# Editing an antibody against ribosomal protein eL33

The target is large ribosomal subunit protein eL33 from Tetrahymena thermophila: MAKTSTSPVAPTRLWVKAAFTGFRRSKHTQNSNQALLKLQNVNTKEDVAFYQGKRVVYIYKGQKKNGSNYRTIWGRIGKAHGNNGVAVARFAHNLPPQAIGSVLRVMLYPNRA

The starting binder is an antibody Fv: VH: QVQLVQSGAEVKKPGASVKVSCKGSGYTFTDAIIHWVRQAPGQRLEWIGEILPLLGMARYNQKFKGRVTLTVDISASTAYMELSSLRSEDTAVYYCAREELTGYGLDIWGQGTLVTVSS VL: DVVMTQSPLSLPVTPGEPASISCRSSQSLSSKIGQKFFNWYLQKPGQSPQLLIYGVSNRASGVPDRFSGSGSGTDFTLKISRVEAEDVGVYYCMQGWYSPDTFGQGTKVEIK

Folding the sequences together gives this model.
Amino acid sequence: MAKTSTSPVAPTRLWVKAAFTGFRRSKHTQNSNQALLKLQNVNTKEDVAFYQGKRVVYIYKGQKKNGSNYRTIWGRIGKAHGNNGVAVARFAHNLPPQAIGSVLRVMLYPNRA
Amino acid sequence: QVQLVQSGAEVKKPGASVKVSCKGSGYTFTDAIIHWVRQAPGQRLEWIGEILPLLGMARYNQKFKGRVTLTVDISASTAYMELSSLRSEDTAVYYCAREELTGYGLDIWGQGTLVTVSS
Amino acid sequence: DVVMTQSPLSLPVTPGEPASISCRSSQSLSSKIGQKFFNWYLQKPGQSPQLLIYGVSNRASGVPDRFSGSGSGTDFTLKISRVEAEDVGVYYCMQGWYSPDTFGQGTKVEIK
């Protein structure tokens, strides 16, 4: 059976890497609902502004569900944290502490192809 | 047992397009990323881009922006790379390669597809 | 683009001798996370590349323990403690933290 390869489902979602470096902390507390992300090729507070409001996903290996070995936790990029290209993000569910050091995927925008 | 099998060699004229396929087997296709890498004769490896079938997400080398499109057909466990507006400099062997979502390297490579662009 | 510079570009070796290949990155991979994206590949004659070392120092499945990787920041090294005939080919370093992913020029290892 031939597939209609001339009308592909093109990926419309460009993305960049980010690293989950830890949770945001206040003076005496940890805010587990606020993740710190180091964004790929982003080194200044001004560069972080472009990413505000973008969706971010944590993909992790779990028990097989719906035919996949992987699950997702989605979040959004918020404001800059400091001056070195780190951003605060909030996720639909708090990221587990063992996810610190993991790569996250930040969506840039719907891409026309 | 895990393998990536690519479509056969292609000869194209300048200005044409080519679409190379990469069929994965022996693993769950959505558990990994498919990268595309090319190697011109006698040259280093050059990264073209990657696609994550699970979420339909892609990254591209800016060098190829506007000329390359990466797609997947999950039901066929197949990734595609289409390169348009071909030039003689695009003559190369084109590889697909797998990166597991929890891995950090291209652990399985296709056999390569020679694309020759000549007038 | 981040430039990965390998040295030497050609490395003739006698079987049984050690070999060492250097790779320098034009931008630092100093964070623990950036280092996870530094890899070595071997392309044997007439074959596709194969993963040798990932994350600076981790051997890929099936890779003999005579291969080891080390380094941090901008300087990375691949060592072969005793070169065997099957080790001939071109070795490439690669970084995937900075976009675009980039490879070194390759180091051709051959038996003399």

The site is mostly strands, including target R13 to A19 and G101 to M107, with loops around Q40 and S68. Numbering is sequential along each chain. Binder residues are marked heavy or light, and unmarked residues are the target's.

All structures are computed, and each effect reflects a model's rating of the interface rather than a measurement. Each variant is compared with the template, the best design so far.

## Heavy E50L

Q: Heavy E50, in CDR-H2, rests against target W15. How does leucine compare?

A: It underperforms in silico. Leucine still meets W15, so the loss may lie in the charge, which could offset the nearby positive pair of heavy R59 and target K17.

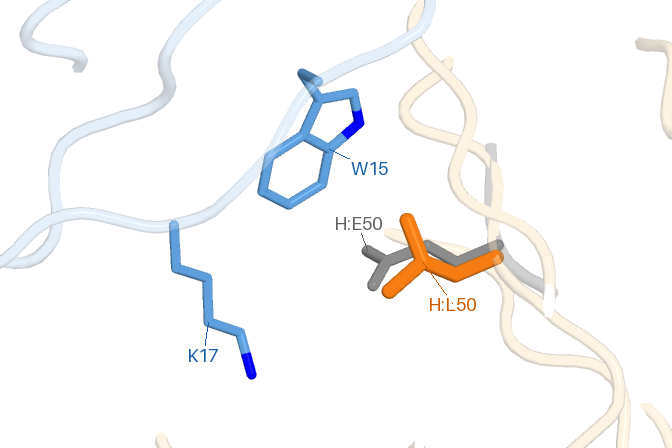
Heavy E50L, with the old side chain gray, the new one orange, and target W15 and K17 blue. Only one of the repeated predictions is pictured each time, with dashes for its possible hydrogen bonds; the text counts only contacts that most of the models share.

## Heavy A58T

Q: Heavy A58 pairs its backbone with those of R13 and W15. What does threonine do here?

A: The edit is predicted to be harmless, with no gain. The R13 hydrogen bond persists while the W15 bond drops out, apparently at little net cost.

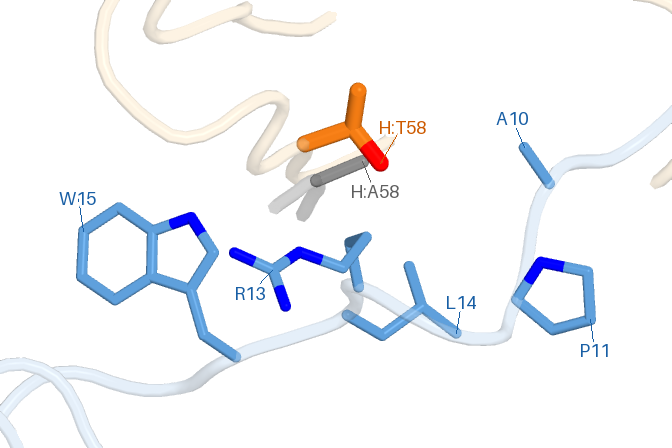
Heavy A58T beside target R13, L14 and W15.

## Heavy L54F/M57E

Q: Heavy L54 grazes I59, S68 and Y70, while heavy M57 lies against W15 and R105. What if they become phenylalanine and glutamate?

A: Predicted affinity falls. Phenylalanine contacts I59 and T72, and glutamate shifts to L14 and M107. A charge between hydrophobic side chains may be costly, but neither edit is isolated.

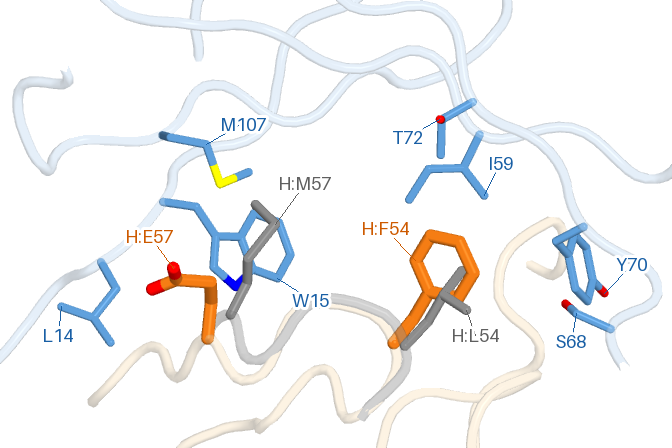
Heavy L54F/M57E among target L14, W15, I59, T72 and M107.

## Heavy G56V/light G96Q

Q: Heavy G56 skims P11, T12 and R13, and the light G96 backbone hydrogen-bonds to K17. What happens with valine and glutamine?

A: Predicted affinity holds steady. Valine meets P11 and pairs with the R13 backbone, while glutamine keeps the K17 bond. Both positions seem to have room for a side chain.

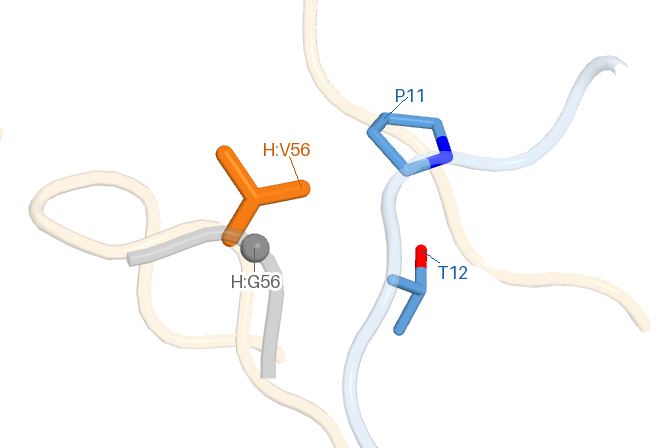
Heavy G56V near target P11 and T12.

## Light Y98S

Q: Light Y98, in CDR-L3, only brushes Q40 and N41. How does serine fare?

A: The edit is computed to be neutral. Serine hydrogen-bonds to N41, and the ring appears dispensable. The starting design remains the template.

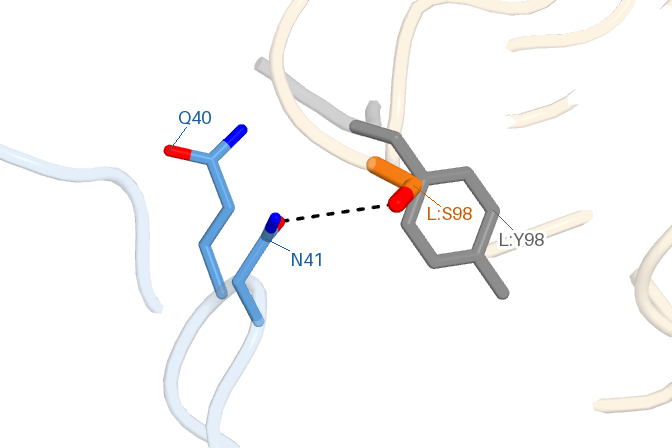
Light Y98S beside target Q40 and N41.

## Heavy M57A

Q: Heavy M57 leans on W15 and R105. What comes of trimming it to alanine?

A: This variant outperforms the template in silico and replaces it. Alanine sits against R13 and W15 and gains a backbone hydrogen bond to W15, while heavy R59 bonds to Q40. A small side chain probably lets CDR-H2 settle closer to the target strand.

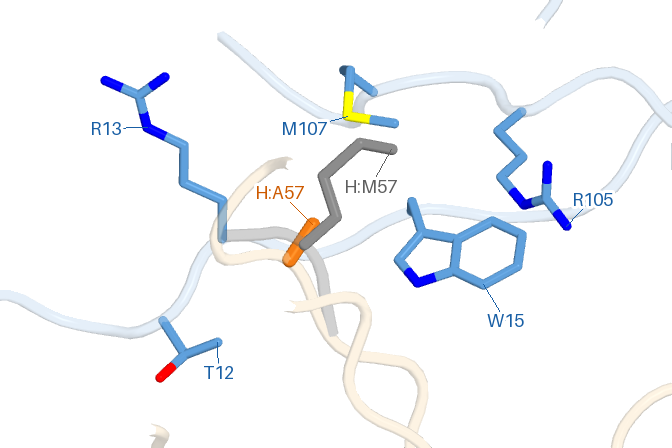
Heavy M57A with target R13, W15 and R105.

## Heavy T102L

Q: Heavy T102, in CDR-H3, touches target Y60 and Y70. Does leucine make a difference?

A: Predicted affinity is about the same, so threonine stays. Leucine also reaches K61, but heavy R59 loses K17 and Q40, perhaps cancelling any benefit.

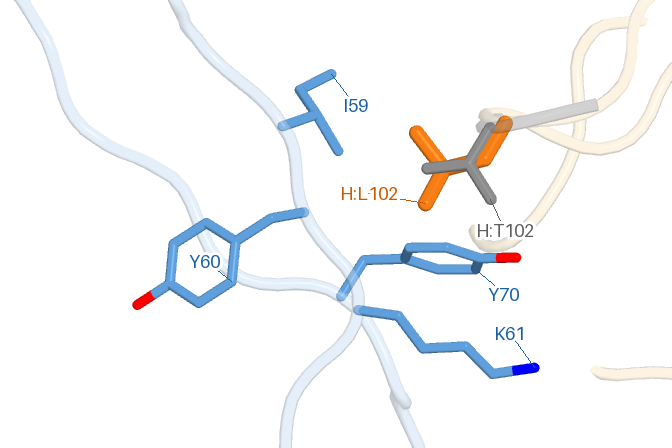
Heavy T102L near target Y60, K61 and Y70.

## Heavy L52N

Q: Heavy L52 makes glancing contact with W15 and R105. How does asparagine compare?

A: It is predicted to be harmful. Asparagine only grazes I59 and R105, so its own contacts explain little. The cost may be indirect, as hydrogen bonds from heavy D31 to S68 and heavy R59 to Q40 disappear.

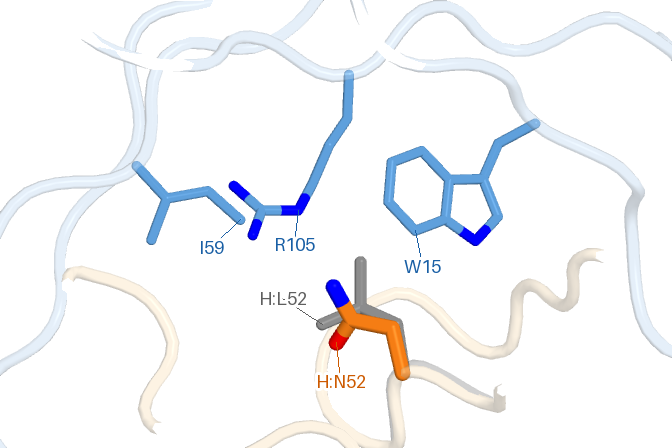
Heavy L52N with target W15, I59 and R105.

## Light W97F

Q: Light W97 spreads across A18, A19, K38 and Q40, and its backbone hydrogen-bonds to Q40. What does phenylalanine do in its place?

A: The swap is computed to be unfavorable. Only the backbone bond survives, suggesting that the smaller ring cannot span this patch.

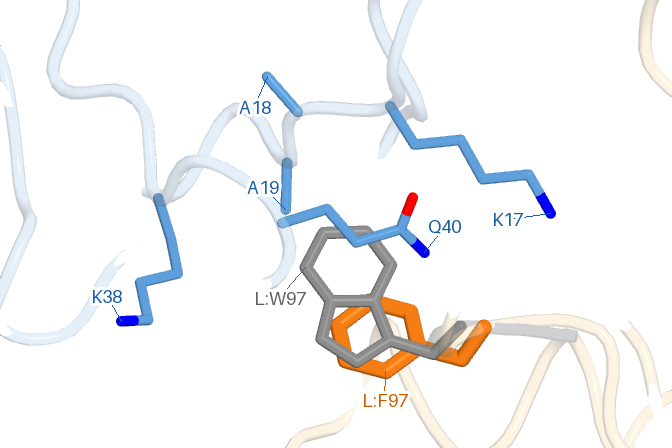
Light W97F beside target A18, A19, K38 and Q40.

## Heavy D31Y/light W97T

Q: Heavy D31, in CDR-H1, hydrogen-bonds to S68 and N69 and touches Y70, while light W97 covers the A19 patch. What about tyrosine and threonine, respectively?

A: The pair underperforms in silico. Tyrosine keeps S68 and Y70 but loses N69, and threonine retains only the backbone bond to Q40. Either loss could contribute.

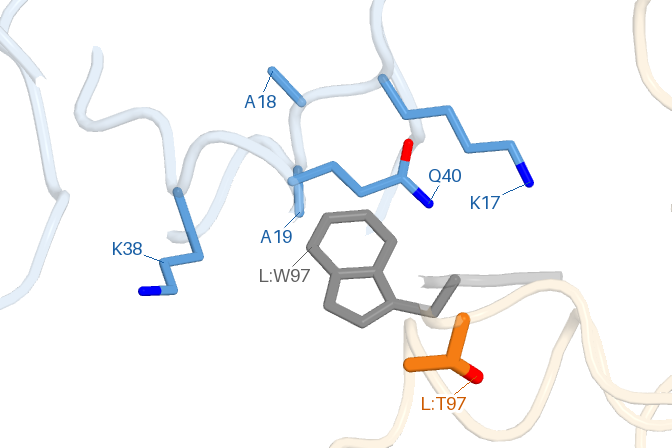
Light W97T near target A18, A19, K38 and Q40.

## Heavy D31I

Q: Heavy D31 engages S68, N69 and Y70. What happens when it alone becomes isoleucine?

A: Predicted affinity falls. Isoleucine still touches Y70, but its side chain cannot hydrogen-bond. This target loop likely prefers a polar partner.

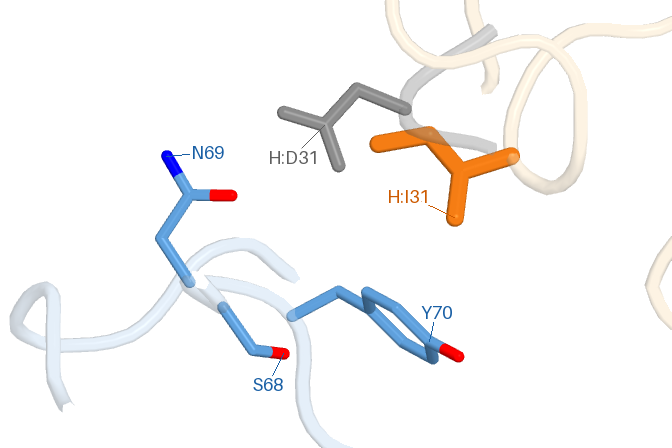
Heavy D31I beside target S68, N69 and Y70.

## Heavy L52T/light I33T

Q: Heavy L52 skims W15 and R105, and light I33, in CDR-L1, contacts A19, T21 and G101. What if both become threonine?

A: The variant ties in silico and is not kept. Heavy T52 still makes only faint contact, while light T33 retains A19 and hydrogen-bonds to the G101 backbone.

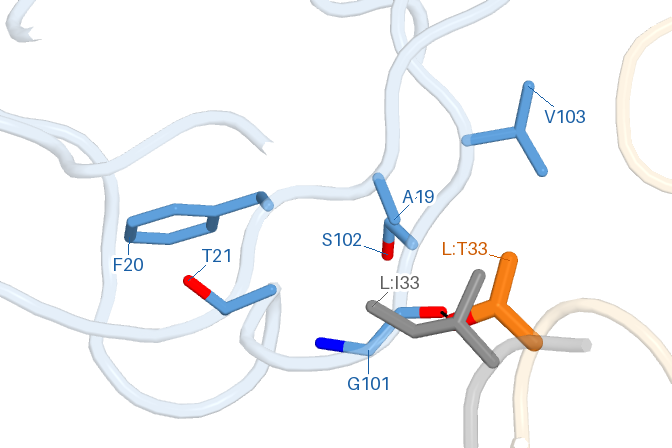
Light I33T with target A19, T21, G101 and V103.

## Light I33T

Q: Light I33 sits on A19, T21 and G101. How does threonine fare here as a single edit?

A: Predicted affinity rises slightly, making this the template. Threonine keeps only A19, so the contacts do not explain the gain. The comparison hints that heavy L52T offsets a small benefit in the paired variant.

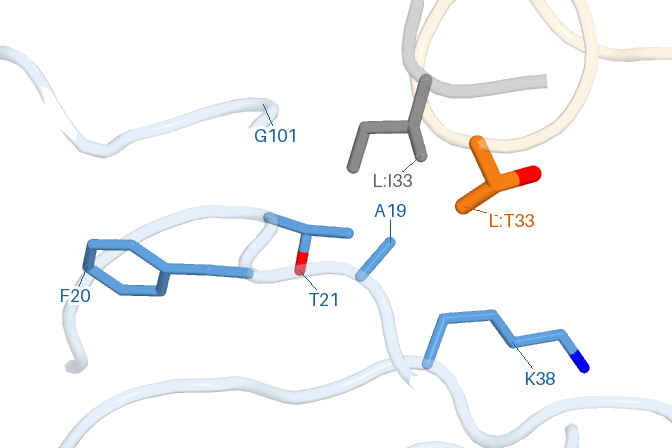
Light I33T near target A19, T21, K38 and G101.

## Heavy I33W/L55I

Q: Heavy I33 touches W15. Heavy L55 nestles against W74 and M107, with a backbone bond to R13. What do tryptophan and isoleucine bring?

A: Together they are computed to be strongly unfavorable. Tryptophan contacts W15 and R105, while isoleucine keeps the R13 bond but loses W74 and M107. Crowding by the ring, a poor fit for isoleucine's branching, or both could be responsible.

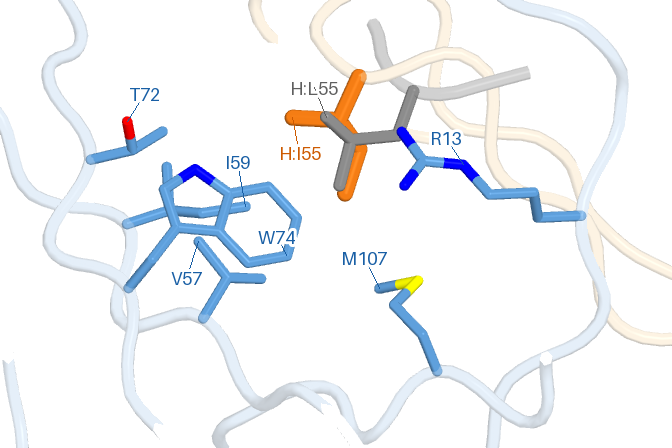
Heavy L55I among target R13, W74 and M107.

## Heavy G56N/light F37L

Q: Heavy G56 hardly reaches T12 and R13, and light F37 presses on K17 and V103. How do asparagine and leucine compare?

A: The pair is predicted to be helpful, and both edits enter the template. Asparagine pairs its backbone with that of R13, while leucine keeps V103 and releases K17. Valine makes the same R13 bond in the neutral heavy G56V/light G96Q variant, so that bond may not be the explanation, and neither edit can take sole credit.

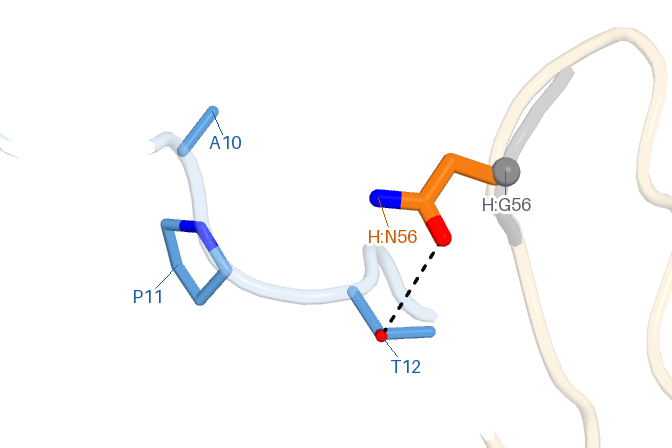
Heavy G56N beside target A10, P11 and T12.

## Light W97H

Q: Light W97 now covers K17 to A19 and K38 to Q40. What does histidine do there?

A: Predicted affinity falls sharply. As with phenylalanine and threonine, just the backbone bond to Q40 remains. Tryptophan's broad double ring seems necessary to bridge the two target segments.

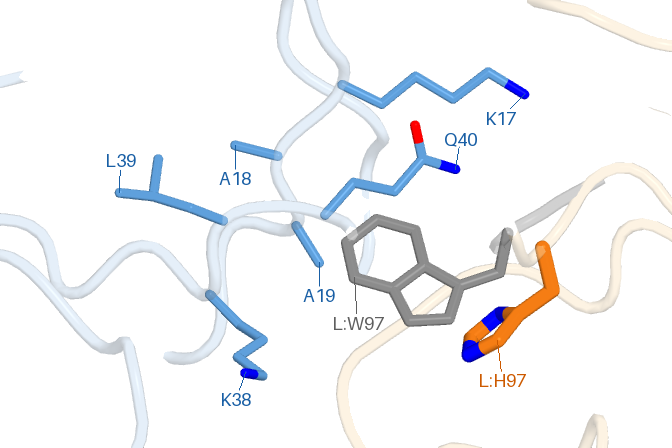
Light W97H with target K17 to A19 and K38 to Q40.

## Heavy A57Y/A58Y

Q: Heavy A57 and heavy A58 run alongside R13 and W15, held by backbone hydrogen bonds. What if both become tyrosine?

A: The variant underperforms in silico, despite added contacts. Heavy Y57 reaches L14, M107 and Y109, and heavy Y58 reaches T12, L14 and A113. However, heavy N56 loses its R13 bond and heavy L55 loses M107, suggesting that the rings displace their neighbors.

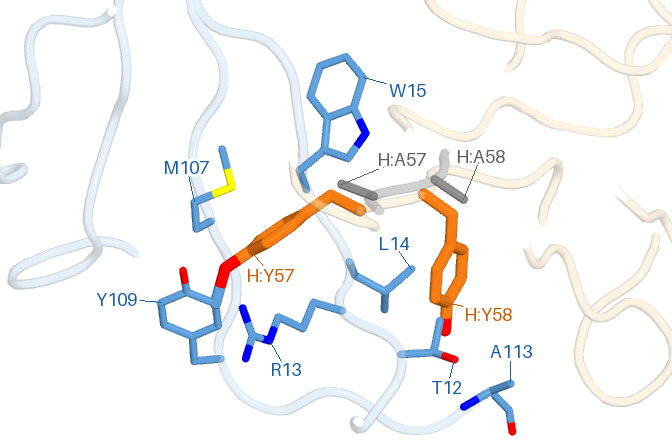
Heavy A57Y/A58Y among target T12 to W15, M107, Y109 and A113.

## The resulting design

The best design carries heavy G56N/M57A and light I33T/F37L. It far outperforms the start in silico, and its interface is predicted with confidence.

Its sequence is: VH: QVQLVQSGAEVKKPGASVKVSCKGSGYTFTDAIIHWVRQAPGQRLEWIGEILPLLNAARYNQKFKGRVTLTVDISASTAYMELSSLRSEDTAVYYCAREELTGYGLDIWGQGTLVTVSS VL: DVVMTQSPLSLPVTPGEPASISCRSSQSLSSKTGQKLFNWYLQKPGQSPQLLIYGVSNRASGVPDRFSGSGSGTDFTLKISRVEAEDVGVYYCMQGWYSPDTFGQGTKVEIK

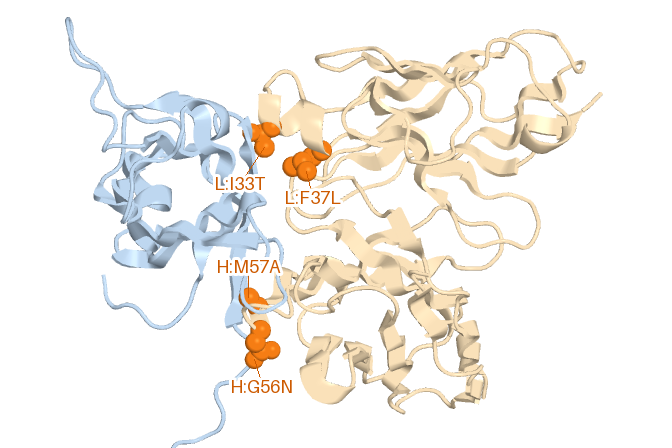
The whole complex, with the target pale blue, the binder pale orange, and side chains that differ from the start as orange spheres.

## What eL33 wants from a binder

The predictions favor a CDR-H2 that pairs its backbone with target R13 and W15 through heavy positions 56 to 58. Alanine is preferred at heavy 57, while asparagine at heavy 56 is supported only together with light L37, which contacts V103. Nearby, glutamate is favored over leucine at heavy 50, and heavy L55 supplies hydrophobic contact with W74 and M107.

On the light chain, the clearest predicted preference is tryptophan at position 97, spanning the segments around A19 and Q40. Threonine has a slight edge at light 33. At the S68 loop, the models favor a hydrogen-bonding side chain such as heavy D31.

The predictions argue against smaller rings at light 97, isoleucine at heavy 31 and asparagine at heavy 52. They also disfavor the heavy pairs L54F/M57E, A57Y/A58Y and especially I33W/L55I. On this surface, a close backbone fit and one well-placed broad ring appear to matter more than added bulk.